Scientist: The target is a DUF5678 domain-containing protein from Acidobacteriota, possibly just one domain of it: MASADVDRIIEEARRLPPDDKRRLREALDREEQAKVQPSDRAVDLSRELRWIEEHRSEYAGQWVAVRGDRLLSNGPNGKEVYEAARAAGDESPFVTRIEPTDDLPFGGW

The starting binder is an antibody Fv: VH: QVQLKESGPGILQPSQTLSLTCSFSGFSLNAKYSYYSWIRQPSGKGLEWLAHIDDKDKKFYNPSLKSRLKISKDTSNNQVFLKITSVDTADTATYYCVQTRRDYWGQGTSVTVSS VL: DIVLTQSPGSLAVSLGQRATISCRASESDNGWFFTMVHWYQQKPGQPPKLLIYRNITLASGIPDRFSGSGSRTDFTLTINPVEADDVATYYCQQKFDDEPTFGAGTKLEIK

The predicted pose of the binder on its target:
Amino acid sequence: MASADVDRIIEEARRLPPDDKRRLREALDREEQAKVQPSDRAVDLSRELRWIEEHRSEYAGQWVAVRGDRLLSNGPNGKEVYEAARAAGDESPFVTRIEPTDDLPFGGW
Amino acid sequence: QVQLKESGPGILQPSQTLSLTCSFSGFSLNAKYSYYSWIRQPSGKGLEWLAHIDDKDKKFYNPSLKSRLKISKDTSNNQVFLKITSVDTADTATYYCVQTRRDYWGQGTSVTVSS
Amino acid sequence: DIVLTQSPGSLAVSLGQRATISCRASESDNGWFFTMVHWYQQKPGQPPKLLIYRNITLASGIPDRFSGSGSRTDFTLTINPVEADDVATYYCQQKFDDEPTFGAGTKLEIK
Repeated sequence: MASADVDRIIEEARRLPPDDKRRLREALDREEQAKVQPSDRAVDLSRELRWIEEHRSEYAGQWVAVRGDRLLSNGPNGKEVYEAARAAGDESPFVTRIEPTDDLPFGGW
Repeated sequence: QVQLKESGPGILQPSQTLSLTCSFSGFSLNAKYSYYSWIRQPSGKGLEWLAHIDDKDKKFYNPSLKSRLKISKDTSNNQVFLKITSVDTADTATYYCVQTRRDYWGQGTSVTVSS
Repeated sequence: DIVLTQSPGSLAVSLGQRATISCRASESDNGWFFTMVHWYQQKPGQPPKLLIYRNITLASGIPDRFSGSGSRTDFTLTINPVEADDVATYYCQQKFDDEPTFGAGTKLEIK
């Protein structure tokens, strides 16, 4: 939609009676809220993330590839860890680096 | 108990250099994995990361602002500093210092660049 | 760098109902690893406060009516039930390759 089209719509909206402006605003708010919902296709990584928290000190500073409760590969190079997990049959392994800040749960960013 | 407090000029004019100080108490700047960041927020706007310094004095800068930023620290006085050169009105914001590892934020210091 | 896109920009929710806030990460250059996000709450006149880190883990002292979910590029913060104390702006944040970035924020109001 071109910027000129949006400007025209805004100008028309300004001429609305107060009740119609409120209705327009509420309709736009409802449309925006309807788009925000938990993804039906979101991958549940709860098991993987729990495994990582339980083993954080053991693998600090390393990359890990994890599926459910199972470590698929680990090491100092993330791409190699990913490729090893793929070679073991995981099409989209969850790969992340465990920060070497292991005396606090969050550890910062 | 840890406290962080920002200090700065309050008001300055375009083209000047903004100098900010973050003063800490209750922990050591040399503690392993201690990371300090500067973040700003214009009034009514979102958060923008500016710079980060770690316990090994490694420094990281927002790429869009890198040529104007300098972060440093003075461990003997428990202070972290940020300089922003050649300021303009877009640099008007509240500036926060943050120790992210423990989610320690200062209360922020307001900086206005008046034309 | 990774751009975080939050939606909606603002929402109004009745007390006791569910609020859902979305954060989507750009993924153009990192086809072999997952971005993790952190969620912050900021009340007017206050600095931000960590709510959830690494997608799902509640920070210390945060009630379990806050929860996080999502993976790879699509992340969600859920507040259920919403209470009056939850009026704030919520930010997602991530760090990849030593460059932290924030979403633009989502303002939650009680209607």

Where do they meet?

Colleague: I'll mark heavy and light chain residues H: and L:, numbered sequentially along each chain rather than by an antibody scheme. Unprefixed residues are the target's. CDR-L1 lies against Trp63, Tyr82 and the strand around Phe94, while CDR-L2 meets the helix bearing Leu49 and Glu53. The target's tail runs between the two chains, which both surround its terminal Trp109. Every structure and outcome here is predicted, with no binding measurements behind it.

Scientist: What comes of H:lysine 32 to arginine with L:methionine 36 to threonine?

Colleague: A predicted gain, making this candidate the current lead. H:Arg32 in CDR-H1 only grazes Asp102, where the lysine had no stable contact. In CDR-L1, the smaller L:Thr36 keeps Leu49 but gives up Phe94 and Thr96. L:Phe34 loses its backbone hydrogen bond to Val95, while L:Gly70 gains one to Leu45. The light chain may settle differently, but neither substitution can be credited alone.

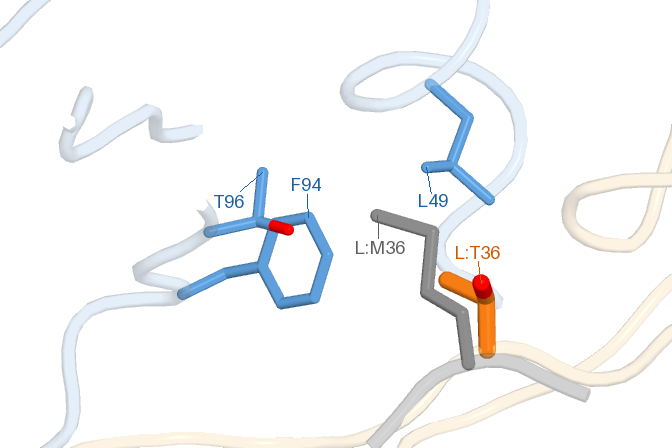
L:methionine 36 to threonine beside Leu49, Phe94 and Thr96, with the old side chain gray, the new one orange and target residues blue. Throughout, dashed lines are the polar contacts of just the one model drawn; only those that persist from model to model count as bonds in the text.

Scientist: And L:arginine 54 to leucine with L:lysine 95 to arginine?

Colleague: That brings a large predicted loss, with no reliable pose. In the lead, L:Arg54 of CDR-L2 forms a salt bridge with Glu53, despite the like-charged Arg56 nearby, and leucine cannot replace that. L:Lys95 in CDR-L3 lies against Trp109 and hydrogen-bonds to its backbone, where arginine's broader tip may fit poorly.

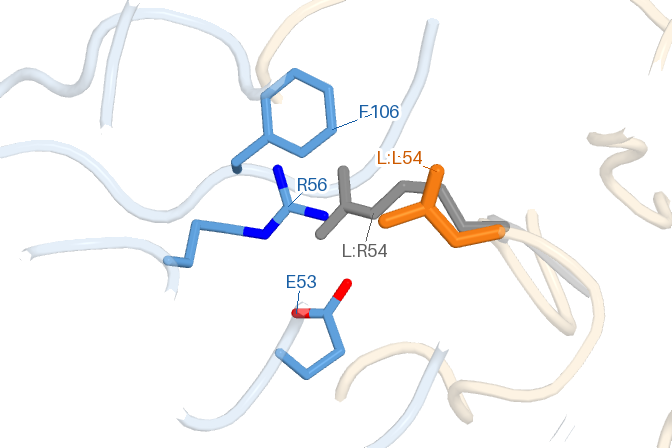
L:arginine 54 to leucine, overlaid on the earlier pose near Glu53, Arg56 and Phe106.

Scientist: What about H:arginine 101 to serine and L:phenylalanine 34 to valine?

Colleague: The predicted loss is large, and the binder's placement becomes uncertain. H:Arg101 in CDR-H3 had hydrogen-bonded to the Pro100 backbone, and L:Phe34 had rested on Phe94. Both replacements are much shorter, so either may fall short of its partner.

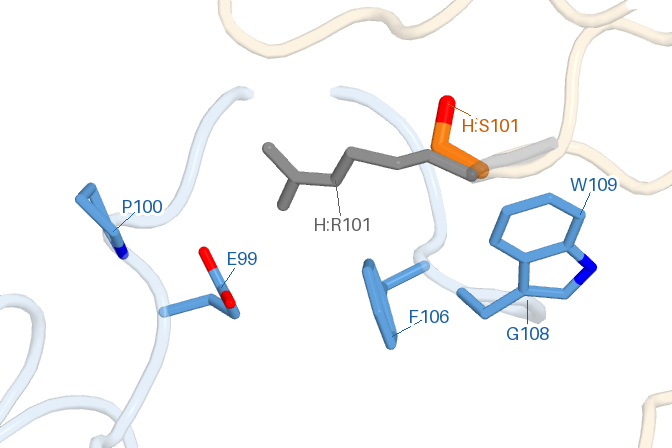
H:arginine 101 to serine, overlaid on the earlier pose near Pro100, Phe106 and Trp109.

Scientist: Suppose we take L:arginine 54 to asparagine and L:asparagine 55 to tyrosine?

Colleague: It comes out as a predicted loss. The pose shifts, and L:Asn54 hydrogen-bonds to Glu99 instead of pairing with Glu53. L:Tyr55 finds no lasting partner, where the asparagine touched Leu49. L:Trp32 and L:Phe33 also leave Trp63, and new heavy chain contacts with the tail apparently don't compensate.

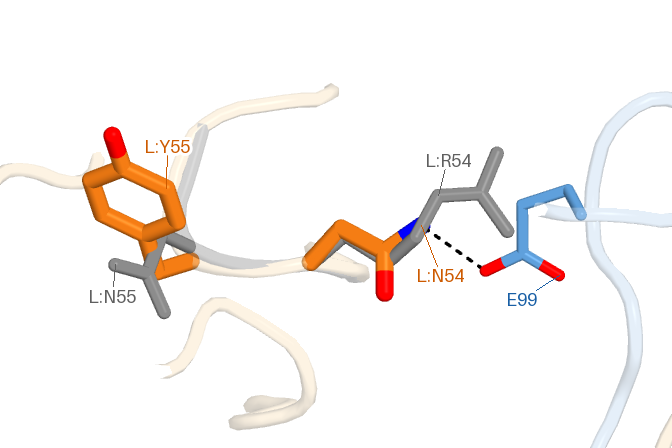
L:arginine 54 to asparagine and L:asparagine 55 to tyrosine with Glu99, the old binder overlaid on the new pose.

Scientist: How do L:phenylalanine 34 to histidine and L:glutamine 93 to tyrosine fare?

Colleague: They give a predicted loss. L:His34 keeps Phe94 and restores the backbone bond to Val95. In CDR-L3, however, L:Tyr93 lies against Phe106, whereas the glutamine touched Trp109. L:His38 loses Trp109 too, as heavy chain residues pick it up, so the added ring may displace the tail.

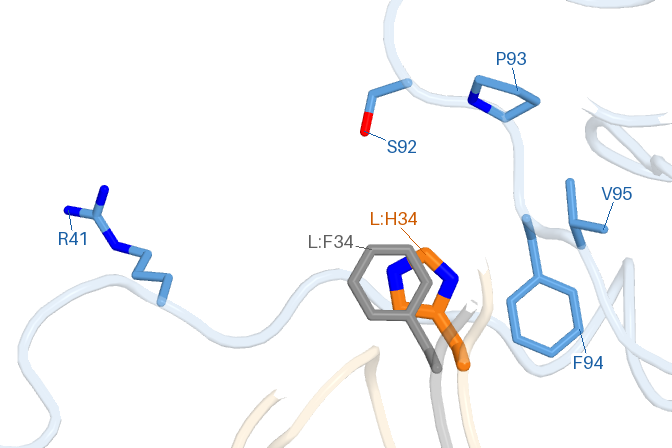
L:phenylalanine 34 to histidine beside Pro93, Phe94 and Val95.

Scientist: And H:tyrosine 33 to isoleucine with H:arginine 101 to leucine?

Colleague: This pair shows a predicted loss against the current lead. H:Tyr33 in CDR-H1 covered Pro100 and Thr101, but isoleucine merely brushes Asp102. H:Leu101 trades the hydrogen bond to Pro100 for contact with Leu104 and Gly107 and a backbone bond to Gly108. Both withdraw from Pro100, which may be the cost.

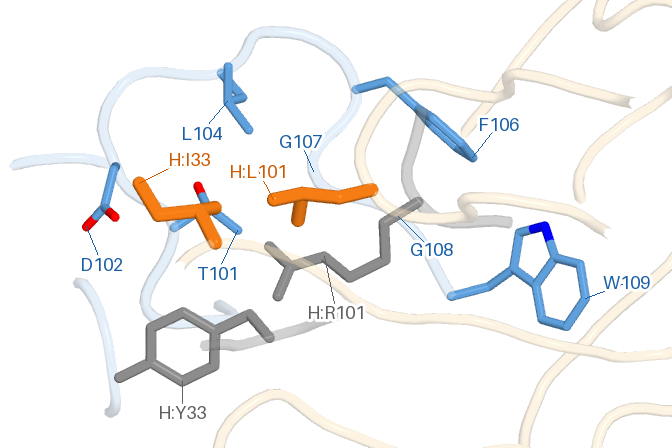
H:arginine 101 to leucine and H:tyrosine 33 to isoleucine near Asp102, Leu104, Gly107 and Gly108.

Scientist: What happens with L:lysine 95 to tyrosine and L:proline 100 to valine?

Colleague: The result is a predicted loss. Both CDR-L3 positions still touch Trp109, and L:Tyr95 adds Gly108, but the lysine's hydrogen bond disappears. Losing a positive charge near the target's acidic chain end could matter, as could losing proline's rigidity.

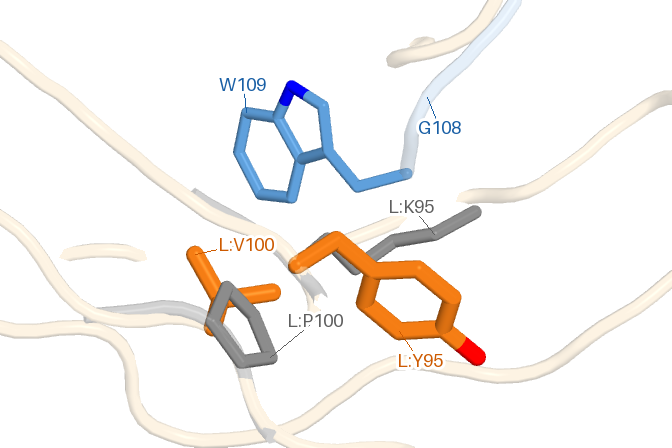
L:lysine 95 to tyrosine and L:proline 100 to valine near Gly108 and Trp109, the old binder overlaid on the new pose.

Scientist: Take L:phenylalanine 34 to methionine with L:proline 100 to glutamate.

Colleague: That candidate suffers a large predicted loss and has no dependable pose. Methionine replaces the flat ring against Phe94 with a flexible chain. Glutamate puts a charge where proline lined the Trp109 pocket, and burying it would probably be costly.

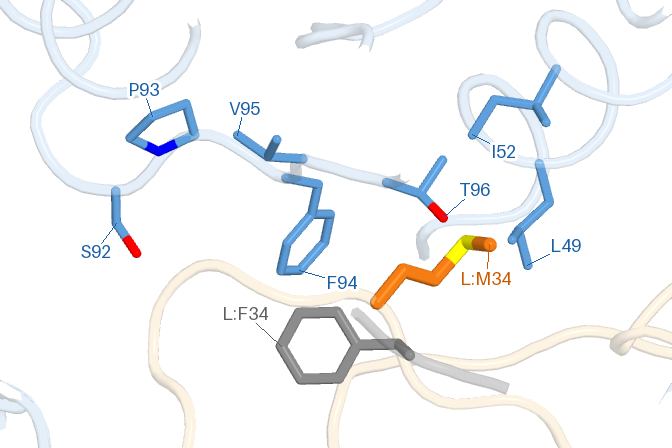
L:phenylalanine 34 to methionine near Leu49, Phe94 and Thr96.

Scientist: What of L:arginine 54 to threonine and L:glutamine 93 to methionine?

Colleague: A predicted loss, with the binding geometry unresolved. Threonine has neither the reach nor the charge for the Glu53 salt bridge, and methionine removes a polar amide beside Trp109. Their shares can't be separated.

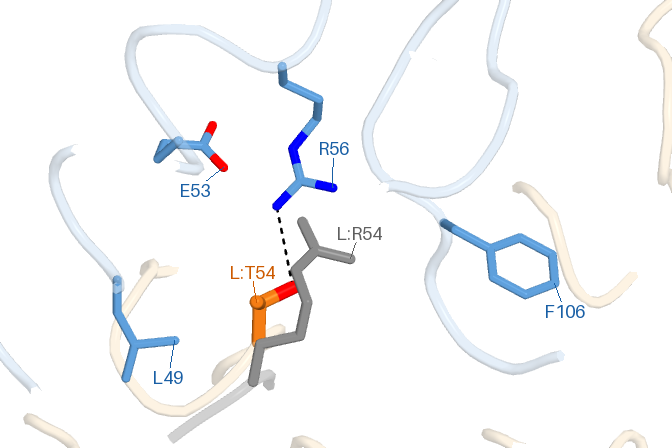
L:arginine 54 to threonine near Glu53, Arg56 and Phe106.

Scientist: And H:tyrosine 35 to arginine with H:arginine 102 to glutamate?

Colleague: These yield a predicted gain and become the current lead. In CDR-H1, H:Arg35 hydrogen-bonds to the Trp109 backbone, where the tyrosine had no consistent contact. A positive side chain plausibly suits that terminus. H:Glu102 in CDR-H3 touches Leu104 just as the arginine did, so that contact seems indifferent to charge. H:Tyr33 also gains Asp102, H:His52 gains Trp109 and H:Asp103 gains Phe106.

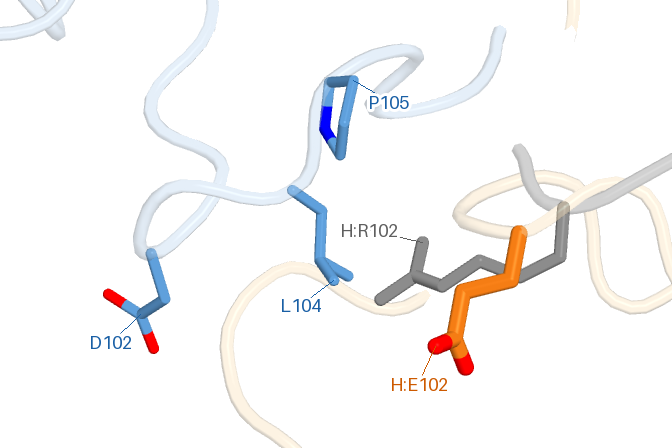
H:arginine 102 to glutamate beside Asp102, Leu104 and Pro105.

Scientist: From there, how about H:arginine 35 to proline and L:phenylalanine 33 to tyrosine?

Colleague: There the prediction is a large loss. L:Tyr33 in CDR-L1 keeps the Trp63 contact. H:Pro35 cannot donate the hydrogen bond to Trp109 and only skims Gly107, while H:Tyr33 comes away from Pro100, Thr101 and Asp102. The tail's rearrangement suggests proline is the culprit, though it isn't isolated.

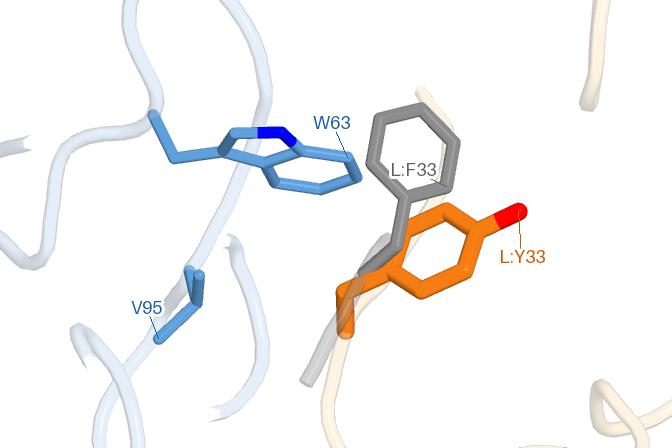
L:phenylalanine 33 to tyrosine near Trp63 and Val95, the old binder overlaid on the new pose.

Scientist: And H:arginine 35 to glutamate with L:arginine 54 to tryptophan?

Colleague: A large predicted loss follows, without a trustworthy pose. Glutamate may repel the terminal carboxylate of Trp109. Tryptophan can't form the Glu53 salt bridge, and is unlikely to reproduce the hydrogen bonds L:Arg54 makes in this lead to the Pro105 and Phe106 backbone.

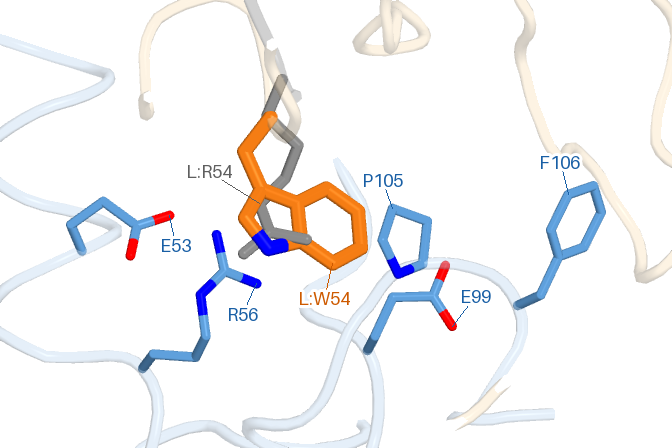
L:arginine 54 to tryptophan near Glu53, Arg56, Pro105 and Phe106.

Scientist: What about H:tyrosine 33 to glycine and H:aspartate 103 to serine?

Colleague: They amount to a predicted loss. H:Ser103 in CDR-H3 still touches Phe106, but H:Gly33 has no side chain to cover Pro100 through Asp102. The missing ring is the likelier cause.

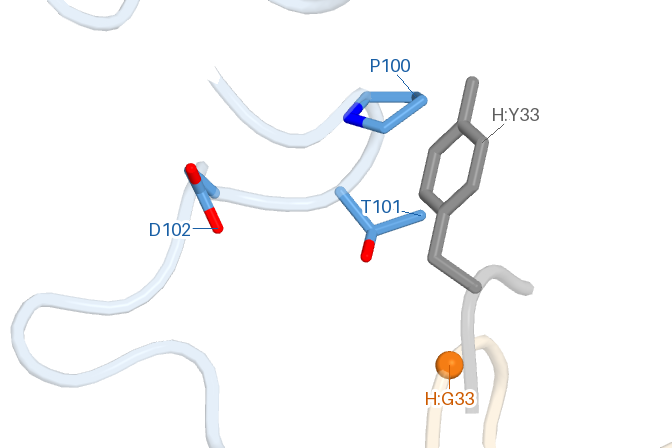
H:tyrosine 33 to glycine beside Pro100, Thr101 and Asp102.

Scientist: Consider L:tryptophan 32 to valine with L:isoleucine 56 to tyrosine.

Colleague: The predicted loss is large, and no convincing pose emerges. L:Trp32 in CDR-L1 spans Trp63, Gly78, Lys79, Tyr82 and Val95, a surface valine could hardly cover. L:Ile56 in CDR-L2 sits against Ser46, Leu49 and Arg50, where tyrosine may crowd the helix.

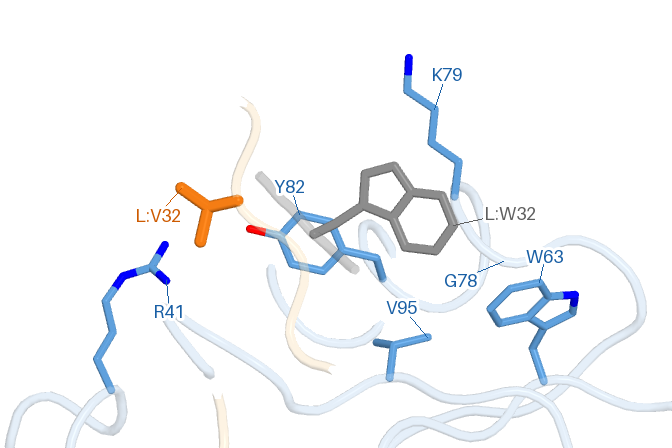
L:tryptophan 32 to valine, overlaid on the earlier pose near Trp63, Lys79 and Tyr82.

Scientist: What if H:tyrosine 33 to glycine is paired with L:lysine 95 to tyrosine?

Colleague: Together they produce a large predicted loss and leave the pose undetermined. The ring over Pro100 goes, along with the salt bridge L:Lys95 makes to Glu99 in this lead. Each substitution appeared earlier in a milder loss, so weakening both chains' hold on the tail may compound the damage.

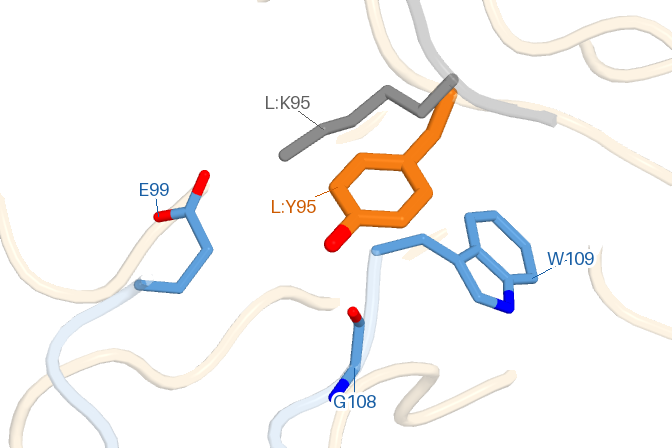
L:lysine 95 to tyrosine, overlaid on the earlier pose near Glu99, Gly108 and Trp109.

Scientist: And H:tyrosine 33 to tryptophan with L:lysine 95 to histidine?

Colleague: That is a large predicted loss. H:Trp33 keeps Pro100 and Thr101 but exchanges Asp102 for Gly61. L:His95 touches Arg97 and Trp109, without the Glu99 salt bridge. H:Arg101 also loses the backbone bonds it makes in this lead to Gly107 and Gly108, suggesting a less well seated tail.

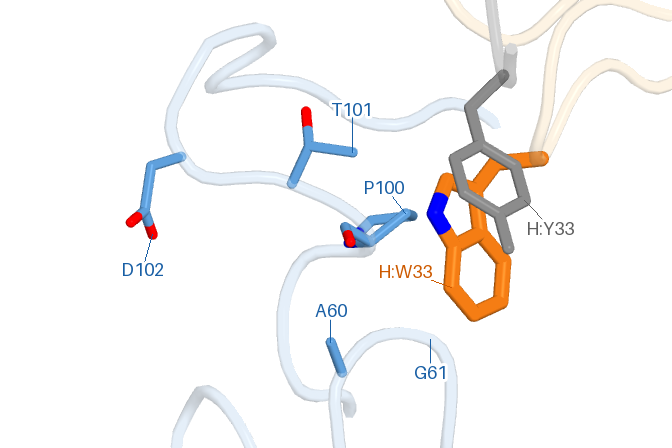
H:tyrosine 33 to tryptophan near Gly61, Pro100, Thr101 and Asp102.

Scientist: How do L:phenylalanine 33 to lysine and L:threonine 57 to valine do?

Colleague: They deliver a predicted gain and become the current lead. L:Lys33 still lies against Trp63, perhaps because its long chain and positive charge suit an indole ring. L:Val57 in CDR-L2 presses on Glu53, which threonine scarcely reached. L:Phe34 gains backbone hydrogen bonds to Val95 and Thr96, though L:Lys95 loses its Glu99 salt bridge. Either substitution could be responsible.

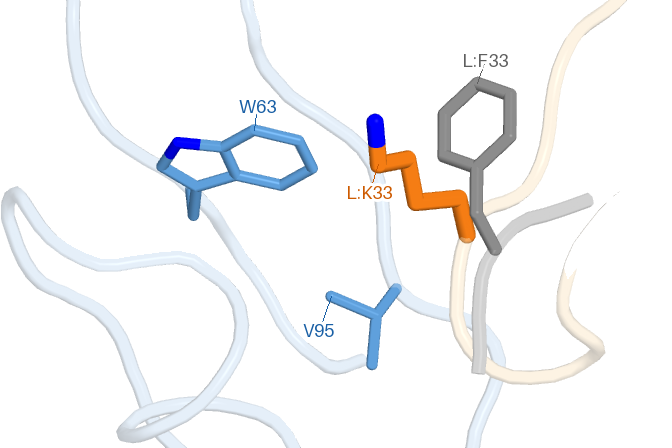
L:phenylalanine 33 to lysine beside Trp63 and Val95.

Scientist: Which design is best overall?

Colleague: That one, carrying H:Arg32, H:Arg35, H:Glu102, L:Lys33, L:Thr36 and L:Val57. It shows a large predicted gain over the start, with moderate confidence in its interface: VH: QVQLKESGPGILQPSQTLSLTCSFSGFSLNARYSRYSWIRQPSGKGLEWLAHIDDKDKKFYNPSLKSRLKISKDTSNNQVFLKITSVDTADTATYYCVQTREDYWGQGTSVTVSS VL: DIVLTQSPGSLAVSLGQRATISCRASESDNGWKFTTVHWYQQKPGQPPKLLIYRNIVLASGIPDRFSGSGSRTDFTLTINPVEADDVATYYCQQKFDDEPTFGAGTKLEIK

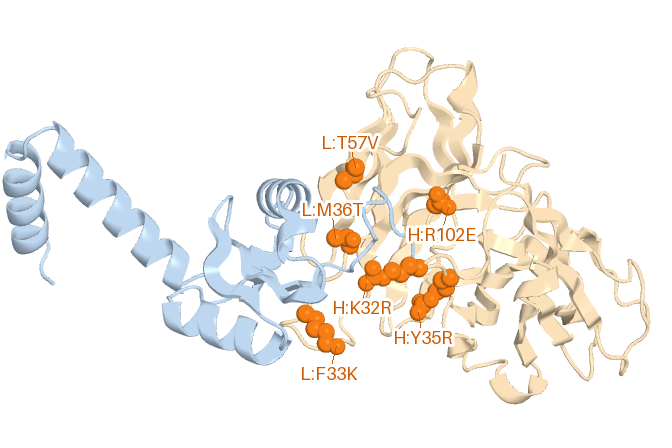
The final complex, with the target pale blue, the binder pale orange and side chains differing from the start as orange spheres.

Scientist: So what does this target want from a binder?

Colleague: Substitutions came in pairs, so single positions remain inferences. The predictions favor holding the tail from both chains: H:Tyr33 over Pro100, H:Arg101 along the backbone, and positive H:Arg35 and L:Lys95 at Trp109, in a pocket lined by L:Gln93 and L:Pro100. They favor L:Arg54 bridging Glu53 and the tail, with the aliphatic L:Ile56 and L:Val57 against the helix. Aromatic L:Trp32 and L:Phe34 suit the surface around Trp63 and Phe94, while L:33 accepts lysine. They disfavor shrinking those aromatics, adding rings or negative charge around Trp109, and replacing H:Tyr33, L:Arg54 or L:Lys95 with anything tried here.